Substitutions in a minibinder against a DUF3224 domain-containing protein

The target was a DUF3224 domain-containing protein from the Terrabacteria group.

Target sequence: MTGATVQKTTGSFQVTSMEEDTYQPLDGGGKLTRARGDQRFSGDVQGDGHVEWLMCYRPDGSAKFVGHQLMRCSIDGRSGTFVIEANGEFDGGASEGAWQIVPGSGTGDLIGIQGEGGFEARSGPNASYHLDVAFG

Starting binder: MEETLEELVEFLERALERLIRSAEAFLEDGAIYGPIPYPPEYADEFLERLKEEYEEYKKKIEEADPKVKERLKKLIEEFEKLLKKVEEKIEKSR

The two are predicted to dock like this:
């Protein structure tokens, strides 16, 4: 984001659907799953997200995950789509994730979008997010 | 090759504490925590998951040296009380 004005965004999202299937049990009681879900975004980012994540559950039920998140949204009056690469952790009572926008994935008025951010789900039914964006 | 008694107790403590955190969040504010917050419509799946995971841990506890169960007694009692409350909350909301 060097040389571009960074626009900081914050808000919340709610998961509106989620499916998860185990594709590989692990010795010792862990498992690998594929999670798919939809999100509704509010705040500075307004629109929808769709996630495709790979989960690695440890035997105690905590997990690490990686995946992609397709955004269809508006930011400061710019509408379009882009892809976020995500990774994160789940400890049973909270989740956190880091977000990196995939360069070159923007469409419509979001062409050139770059940035990074993350989310945190600790209390209540919604997750809090931040996403710092720039347009090249 | 075999887990030590102490290693097994530490693993089961973490597992039970995780289940407790999940049950408490649900009872406190209706949150259904998986990797990300699930909508309230997933309450039955949440309960089924808590039960399945707990049964797996109970099986390990019952198969282990009896000292394991004794060491974990308070956590077991705490989770079973919470699980009953989760069941009651979900049943009342149907």
């Amino acid at each position: 984001m060097t040389g571009a004005t960074v626009q900081k965004t914050t808000g919340s999202f709610q998961v509106t659907s989620m499916e998860e299937d185990t594709y590989q049990p692990l010795d010792g009681g862990g498992k690998l799953t594929r999670a798919r879900g939809d999100q509704r975004f509010s705040g500075d980012v307004q629109g929808d997200g769709h996630v495709e994540w790979l989960m690695c559950y440890r035997p105690d039920g905590s997990a690490k995950f990686v995946g992609h998140q397709l955004m269809r949204c508006s930011i400061d009056g710019r509408s379009g789509t882009f892809v976020i690469e995500a990774n994160g952790e789940f400890d049973g009572g909270a989740s956190e994730g880091a977000w990196q926008i995939v360069p070159g994935s923007g469409t419509g008025d979001l062409i050139g979008i770059q940035g990074e951010g993350g989310f945190e789900a600790r209390s209540g039914p919604n997750a809090s997010y931040h996403l710092d964006v720039a347009f090249g | 090759m075999e887990e030590t008694l102490e290693e097994l107790v530490e693993f089961l403590e973490r597992a039970l504490e995780r289940l407790i955190r999940s049950a408490e969040a649900f009872l406190e504010d209706g949150a259904i925590y998986g990797p990300i917050p699930y909508p309230p419509e997933y309450a039955d799946e949440f309960l089924e998951r808590l039960k399945e995971e707990y049964e797996e841990y109970k099986k390990k506890i019952e198969e282990a040296d009896p000292k394991v169960k004794e060491r974990l007694k308070k956590l077991i009692e705490e989770f079973e009380k919470l699980l009953k409350k989760v069941e009651e909350k979900i049943e009342k909301s149907r």

All structures and changes in binding described here were computed, and none was measured.

Design 1. Computationally, the binder carrying Ile36Pro + Asp44Glu bound more favorably than the starting template, and replaced it. Loop residue Ile36 had rested against target Val15, Met18, Trp53 and Phe119; proline met Met18, Ala35 and Trp53. Binder Pro35 gained contact with target Phe90, although two backbone hydrogen bonds to target Ser95 disappeared. Proline may have stiffened the loop usefully, but its effect was not separated from that of Glu44, which lay off the interface.

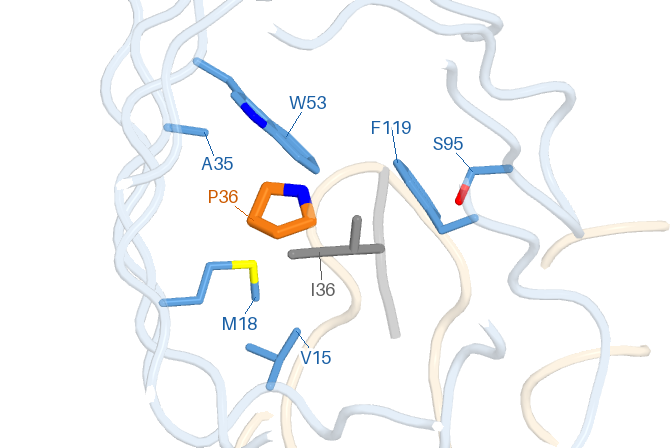
Ile36Pro near target Met18, Ala35 and Trp53, with the old side chain gray, the new one orange and target residues blue. Each close-up shows one of several predicted models, with close polar atoms joined by dashes; the discussion ignores those that don't recur across predictions.

Design 2. For Arg14Tyr + Arg18Lys + Arg21Lys + Ala31Lys, the predicted call was much worse, with no reliable binding arrangement. In the template's first helix, Arg14 and Arg21 had formed salt bridges with target Asp60 and Asp91, and Arg18 had hydrogen-bonded to the Asp60 backbone. Ala31 had only grazed target Gly124. Tyrosine removes the charge and lysine offers fewer hydrogen-bonding geometries, so this polar network may have weakened.

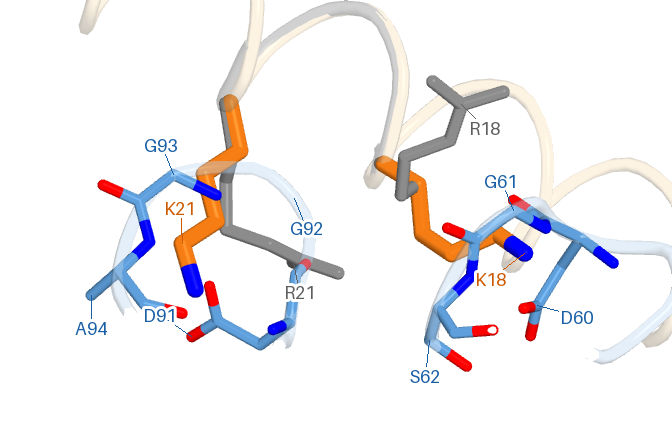
Arg18Lys and Arg21Lys overlaid on the template's pose, near target Asp60, Asp91 and Gly92.

Design 3. For the Ala25Val + Glu28Met + Asp29Tyr + Pro35Leu variant, predicted affinity fell sharply, and its placement was uncertain. Binder Ala25 had sat against target Gly93, while Glu28 and Asp29 had hydrogen-bonded to target Ser123 and the Gly124 backbone. Binder Pro35 had nestled among target Trp53, Met55, Phe65 and Phe90. Lost polar bonds or an altered loop shape could each have been responsible.

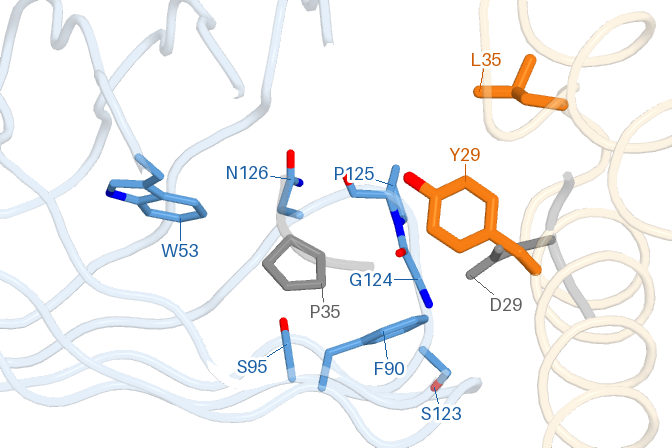
Pro35Leu and Asp29Tyr superimposed on the template's pose, with target Trp53, Phe90, Ser123 and Gly124.

Design 4. Ser22Asn + Glu28Arg made predicted binding far weaker and left no dependable model of the complex. Ser22, in the first helix, had bonded to the backbone of target Gly92 through both its hydroxyl and its own backbone. Such a close approach may leave no room for asparagine, though arginine also replaced the acid that had bonded to target Ser123.

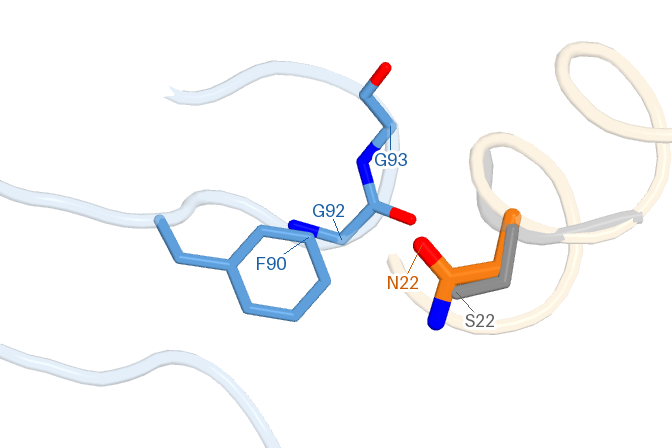
Ser22Asn placed on the template's pose, beside target Phe90, Gly92 and Gly93.

Design 5. The complex with Arg14Leu + Ser22Lys + Ala25Asn + Pro35Met was predicted to be much looser, its geometry unresolved. Leucine could not keep the salt bridge to target Asp60, and methionine lacked the rigidity of proline. Binder positions 22 and 25 both grew where they had faced target Gly92 and Gly93, possibly pushing the helix away.

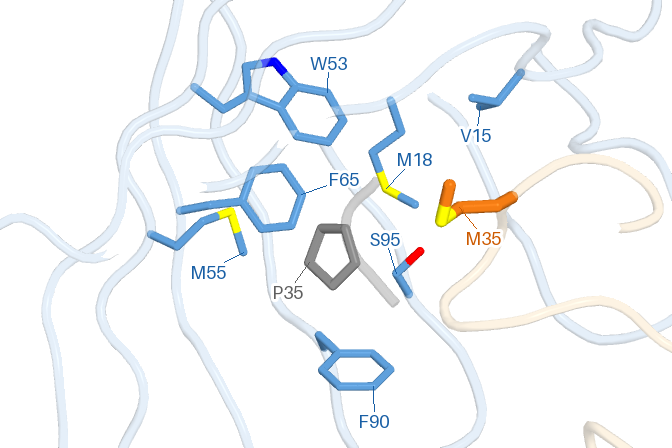
Pro35Met overlaid on the template's pose, among target Trp53, Met55, Phe65 and Phe90.

Design 6. Computationally, the binder carrying Arg18Glu + Arg49Lys bound far less favorably and found no convincing position. Binder Arg18 had donated a hydrogen bond to the backbone of target Asp60 and lain along Gly61 and Gly92. Glutamate cannot normally donate that bond and would bring negative charge near two target aspartates. This seemed the likelier cause, since Arg49 had only brushed target Glu20.

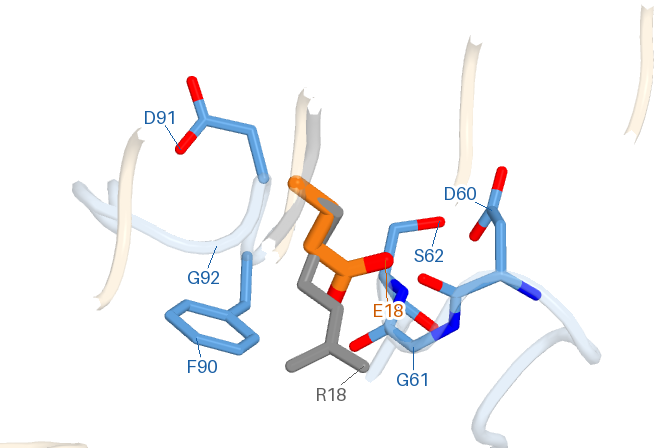
Arg18Glu set on the template's pose, near target Asp60, Gly61, Asp91 and Gly92.

Design 7. For Ala15His + Tyr38Met, the computed call was much worse, and the binder could not be placed reliably. Binder Ala15 had fitted against target Asp60, where histidine might be cramped. Loop residue Tyr38 had leaned on target Met18 and hydrogen-bonded to Glu20, a bond methionine could not reproduce. The two effects could not be separated.

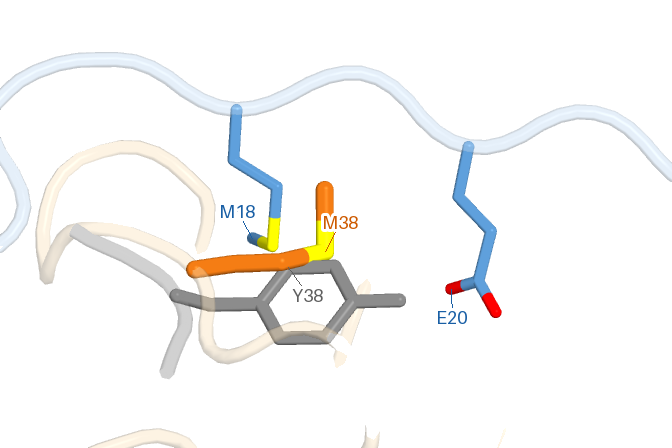
Tyr38Met superimposed on the template's pose, beside target Met18 and Glu20.

Design 8. For the Val9Ile + Asp29Phe + Pro36Phe + Pro39Gln variant, predicted affinity dropped steeply, with no trustworthy structure. Binder Val9 had made no lasting contact, but Asp29 had bonded to the backbone of target Gly124. Pro36 had touched target Met18, Ala35 and Trp53, and Pro39 had touched target Thr16. Removing two prolines may have loosened the binding loop.

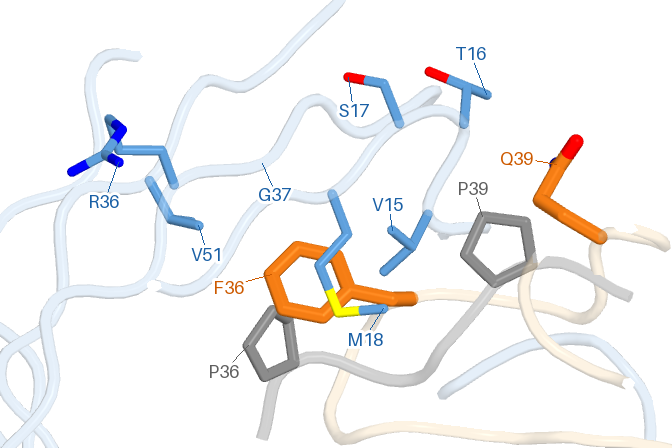
Pro36Phe and Pro39Gln overlaid on the template's pose, near target Val15, Thr16 and Met18.

Design 9. Phe11Leu made predicted binding stronger, and this design became the template. Both side chains lay against target Pro59 and Asp60 from the first helix. An aromatic ring was apparently unnecessary there. The smaller leucine may have fitted this loop better, but the unchanged contacts did not explain the gain.

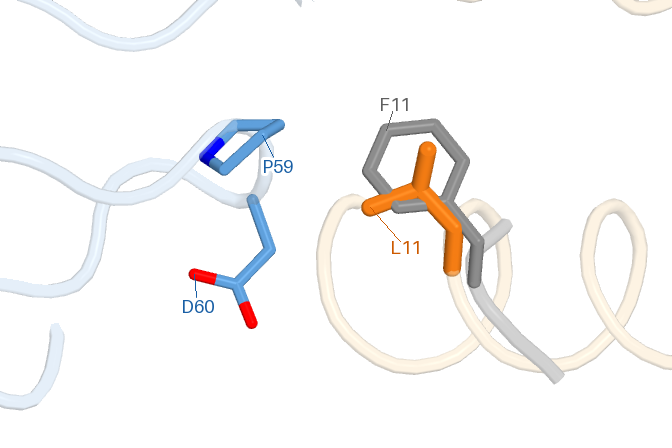
Phe11Leu beside target Pro59 and Asp60.

Design 10. The complex with Tyr42Ile was predicted to be much looser than with the template. Loop residue Tyr42 had hydrogen-bonded to the backbone of target Met18, whereas isoleucine merely touched Ser17. The binder shifted, separating its Pro35 from target Met55 and Phe90 and its Pro36 from target Val15. This single substitution suggested that a polar side chain here helped anchor the loop to the target strand.

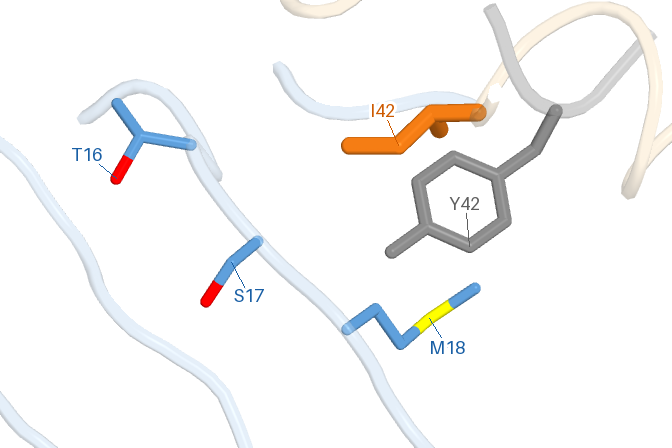
Tyr42Ile next to target Thr16, Ser17 and Met18.

Design 11. Computationally, the binder carrying Arg14Lys + Tyr57Val bound far less favorably, in no well-defined orientation. Binder Arg14 had paired with target Asp60, and binder Tyr57, in the second helix, had hydrogen-bonded to the backbone of target Pro59. Lysine kept the charge but changed its geometry, and valine had no hydroxyl, so both holds on this target loop may have suffered.

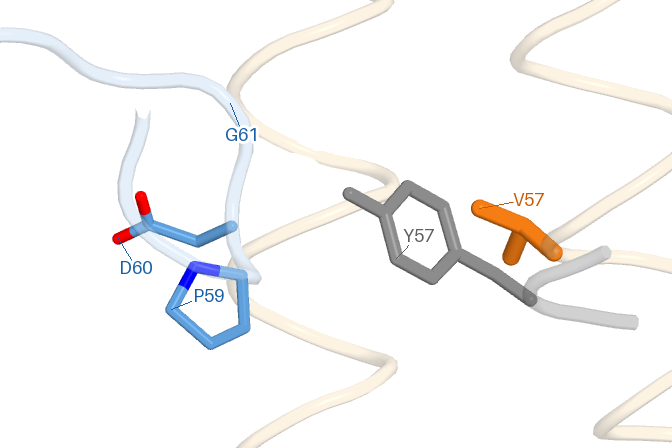
Tyr57Val near target Pro59, Asp60 and Gly61.

Design 12. For Leu11Phe + Pro35Arg + Pro36Arg + Tyr57Trp, the predicted call was much worse, with the docking uncertain. Phenylalanine undid the substitution from design 9, and tryptophan removed the hydroxyl bonded to target Pro59. The two binder prolines had covered a hydrophobic patch including target Val15, Met18, Trp53, Met55 and Phe90, probably a poor setting for charged, flexible arginines.

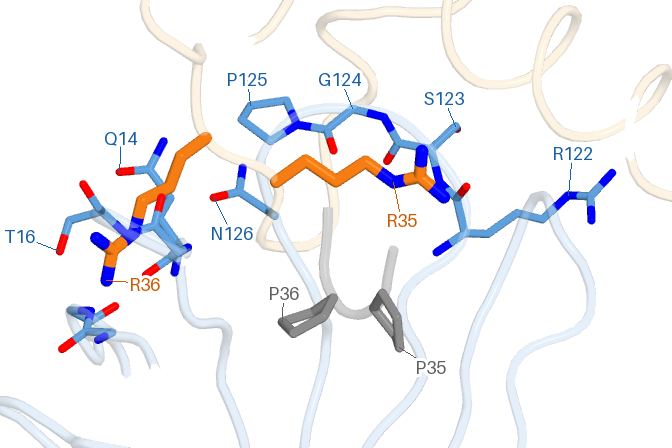
Pro35Arg and Pro36Arg overlaid on the template's pose, with target Gln14, Val15, Arg122 and Ser123.

Design 13. For the Ala25Leu + Tyr57Pro variant, predicted affinity fell greatly, and no credible arrangement emerged. Binder Ala25 had only skimmed target Gly93, but leucine would need more room. Proline at binder position 57 removed the bond to target Pro59 and may also have kinked the second helix.

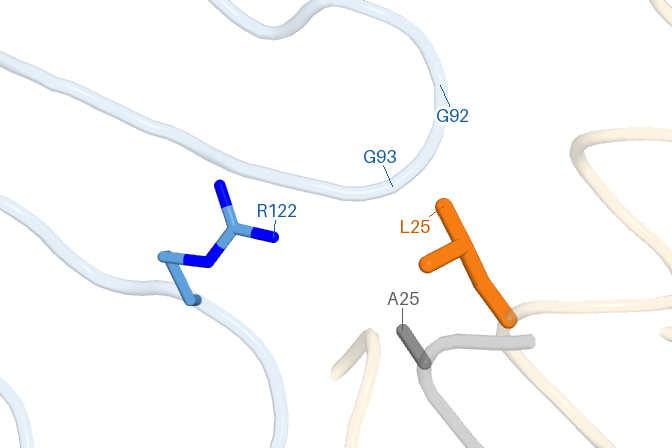
Ala25Leu near target Gly92, Gly93 and Arg122.

Design 14. Glu3Met + Pro37Ile made predicted binding stronger, and both were carried into the template. Binder position 3 stayed off the interface. Loop residue Pro37 had touched target Ala121, and isoleucine also reached Pro125 and Asn126. Binder Gly34 regained its backbone bond to target Ser95, although Arg21 lost its salt bridge to target Asp91. The wider nonpolar contact plausibly helped, but it was not tested alone.

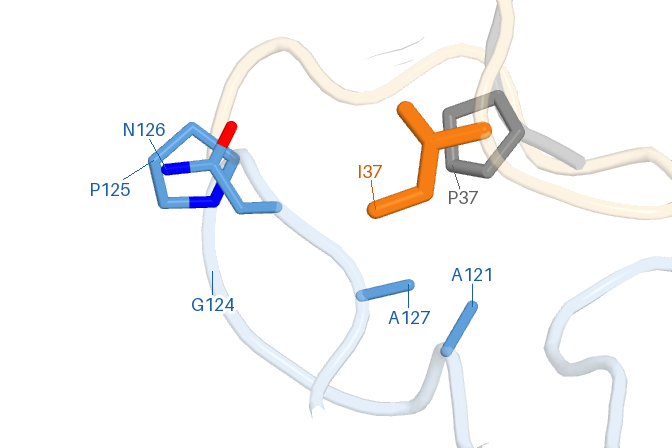
Pro37Ile beside target Ala121, Pro125 and Asn126.

Design 15. The complex with Tyr38Lys + Tyr42Gln + Phe46Trp + Lys85Glu was predicted to be tighter, and this design became the template. Binder Lys38 still lay on target Met18 but lacked tyrosine's bond to Glu20. Gln42 preserved the hydrogen bond to the Met18 backbone that isoleucine had lost. Binder positions 46 and 85 made no persistent target contact. Elsewhere, binder Arg18 and Tyr33 gained bonds to target Gly61 and Ser95, respectively, while Pro35 left target Trp53 and Met55. No single substitution could be credited.

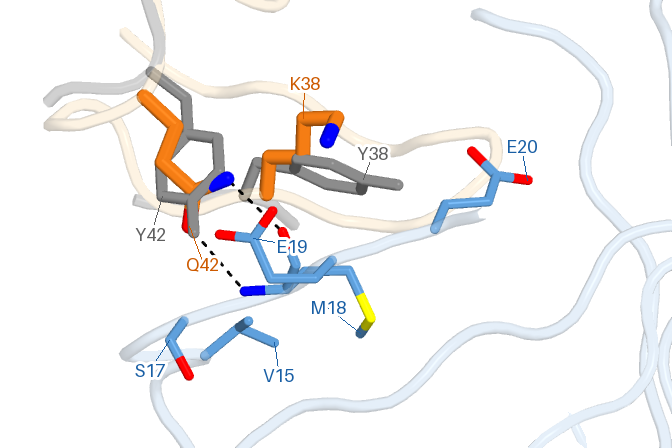
Tyr42Gln and Tyr38Lys near target Ser17, Met18, Glu19 and Glu20.

Design 16. Computationally, the binder carrying Pro35Leu + Ile37Leu bound far less favorably than the template. Binder Pro35 had made a backbone bond to target Tyr57 and touched that residue, Ala63 and Phe90; leucine met Trp53 and Met55 instead. Position 37 kept target Val15 but lost Ser95. The binder moved, and its Tyr33 parted from target Gly93, Ala94 and Ser95. Loop shape therefore seemed to matter beyond hydrophobicity alone.

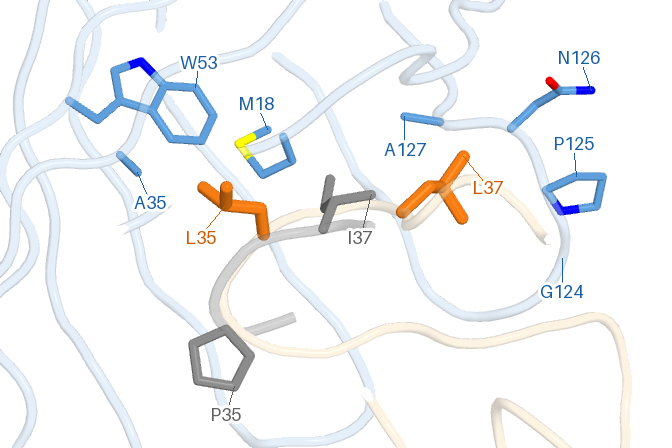
Pro35Leu and Ile37Leu near target Met18, Ala35 and Trp53, with the old binder laid onto the new pose.

Design 17. For Arg14Tyr + Gly34Gln, the predicted call was much worse. Binder Tyr14 still touched target Asp60 but formed no salt bridge. Gln34 pressed against target Phe90, which glycine had only grazed, and binder Pro35 and Lys38 lost their packing with target Ala63 and Met18, respectively. Either the missing charge or a crowded loop could have accounted for the decline.

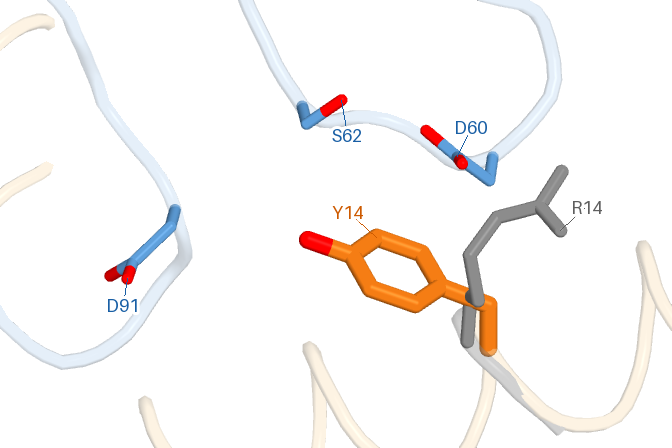
Arg14Tyr beside target Asp60, Ser62 and Asp91.

Design 15 was the best overall, with a confidently modelled interface and far better predicted binding than the start. It carried Glu3Met + Phe11Leu + Ile36Pro + Pro37Ile + Tyr38Lys + Tyr42Gln + Asp44Glu + Phe46Trp + Lys85Glu.

Final binder: MEMTLEELVELLERALERLIRSAEAFLEDGAIYGPPIKPPEQAEEWLERLKEEYEEYKKKIEEADPKVKERLKKLIEEFEKLLKEVEEKIEKSR

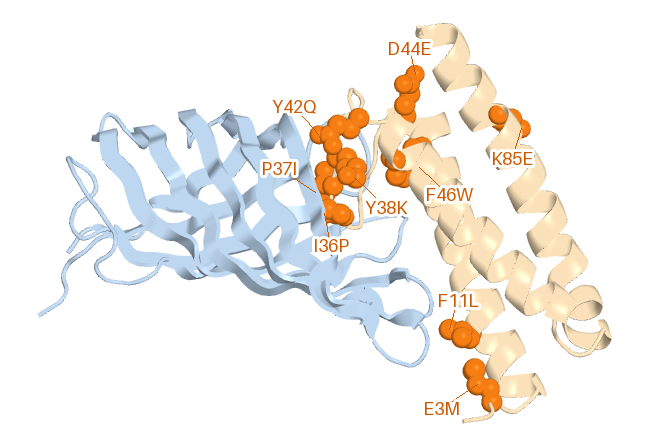
The whole final complex, with the target pale blue, the binder pale orange and side chains differing from the start as orange spheres.

Along the binder's first helix, the predictions favored arginines at 14, 18 and 21 facing target Asp60 and Asp91, leucine at 11 against target Pro59, and small residues at 15, 22 and 25. In the loop, they favored Pro35, Pro36 and Ile37 over the target's hydrophobic strands, with a side chain at 42 able to hydrogen-bond to the target Met18 backbone. Binder Tyr33, never substituted, spanned the target segments around Gly93 and Ser123, and binder Tyr57 bonded to the backbone of the target's Asp60 loop.

The predictions argued against replacing those arginines or prolines, adding bulk opposite target Gly92 and Gly93, and losing the polar group at binder position 42 or 57. Only the preferences at 11 and 42 rested on single substitutions; the others were inferred from combined changes.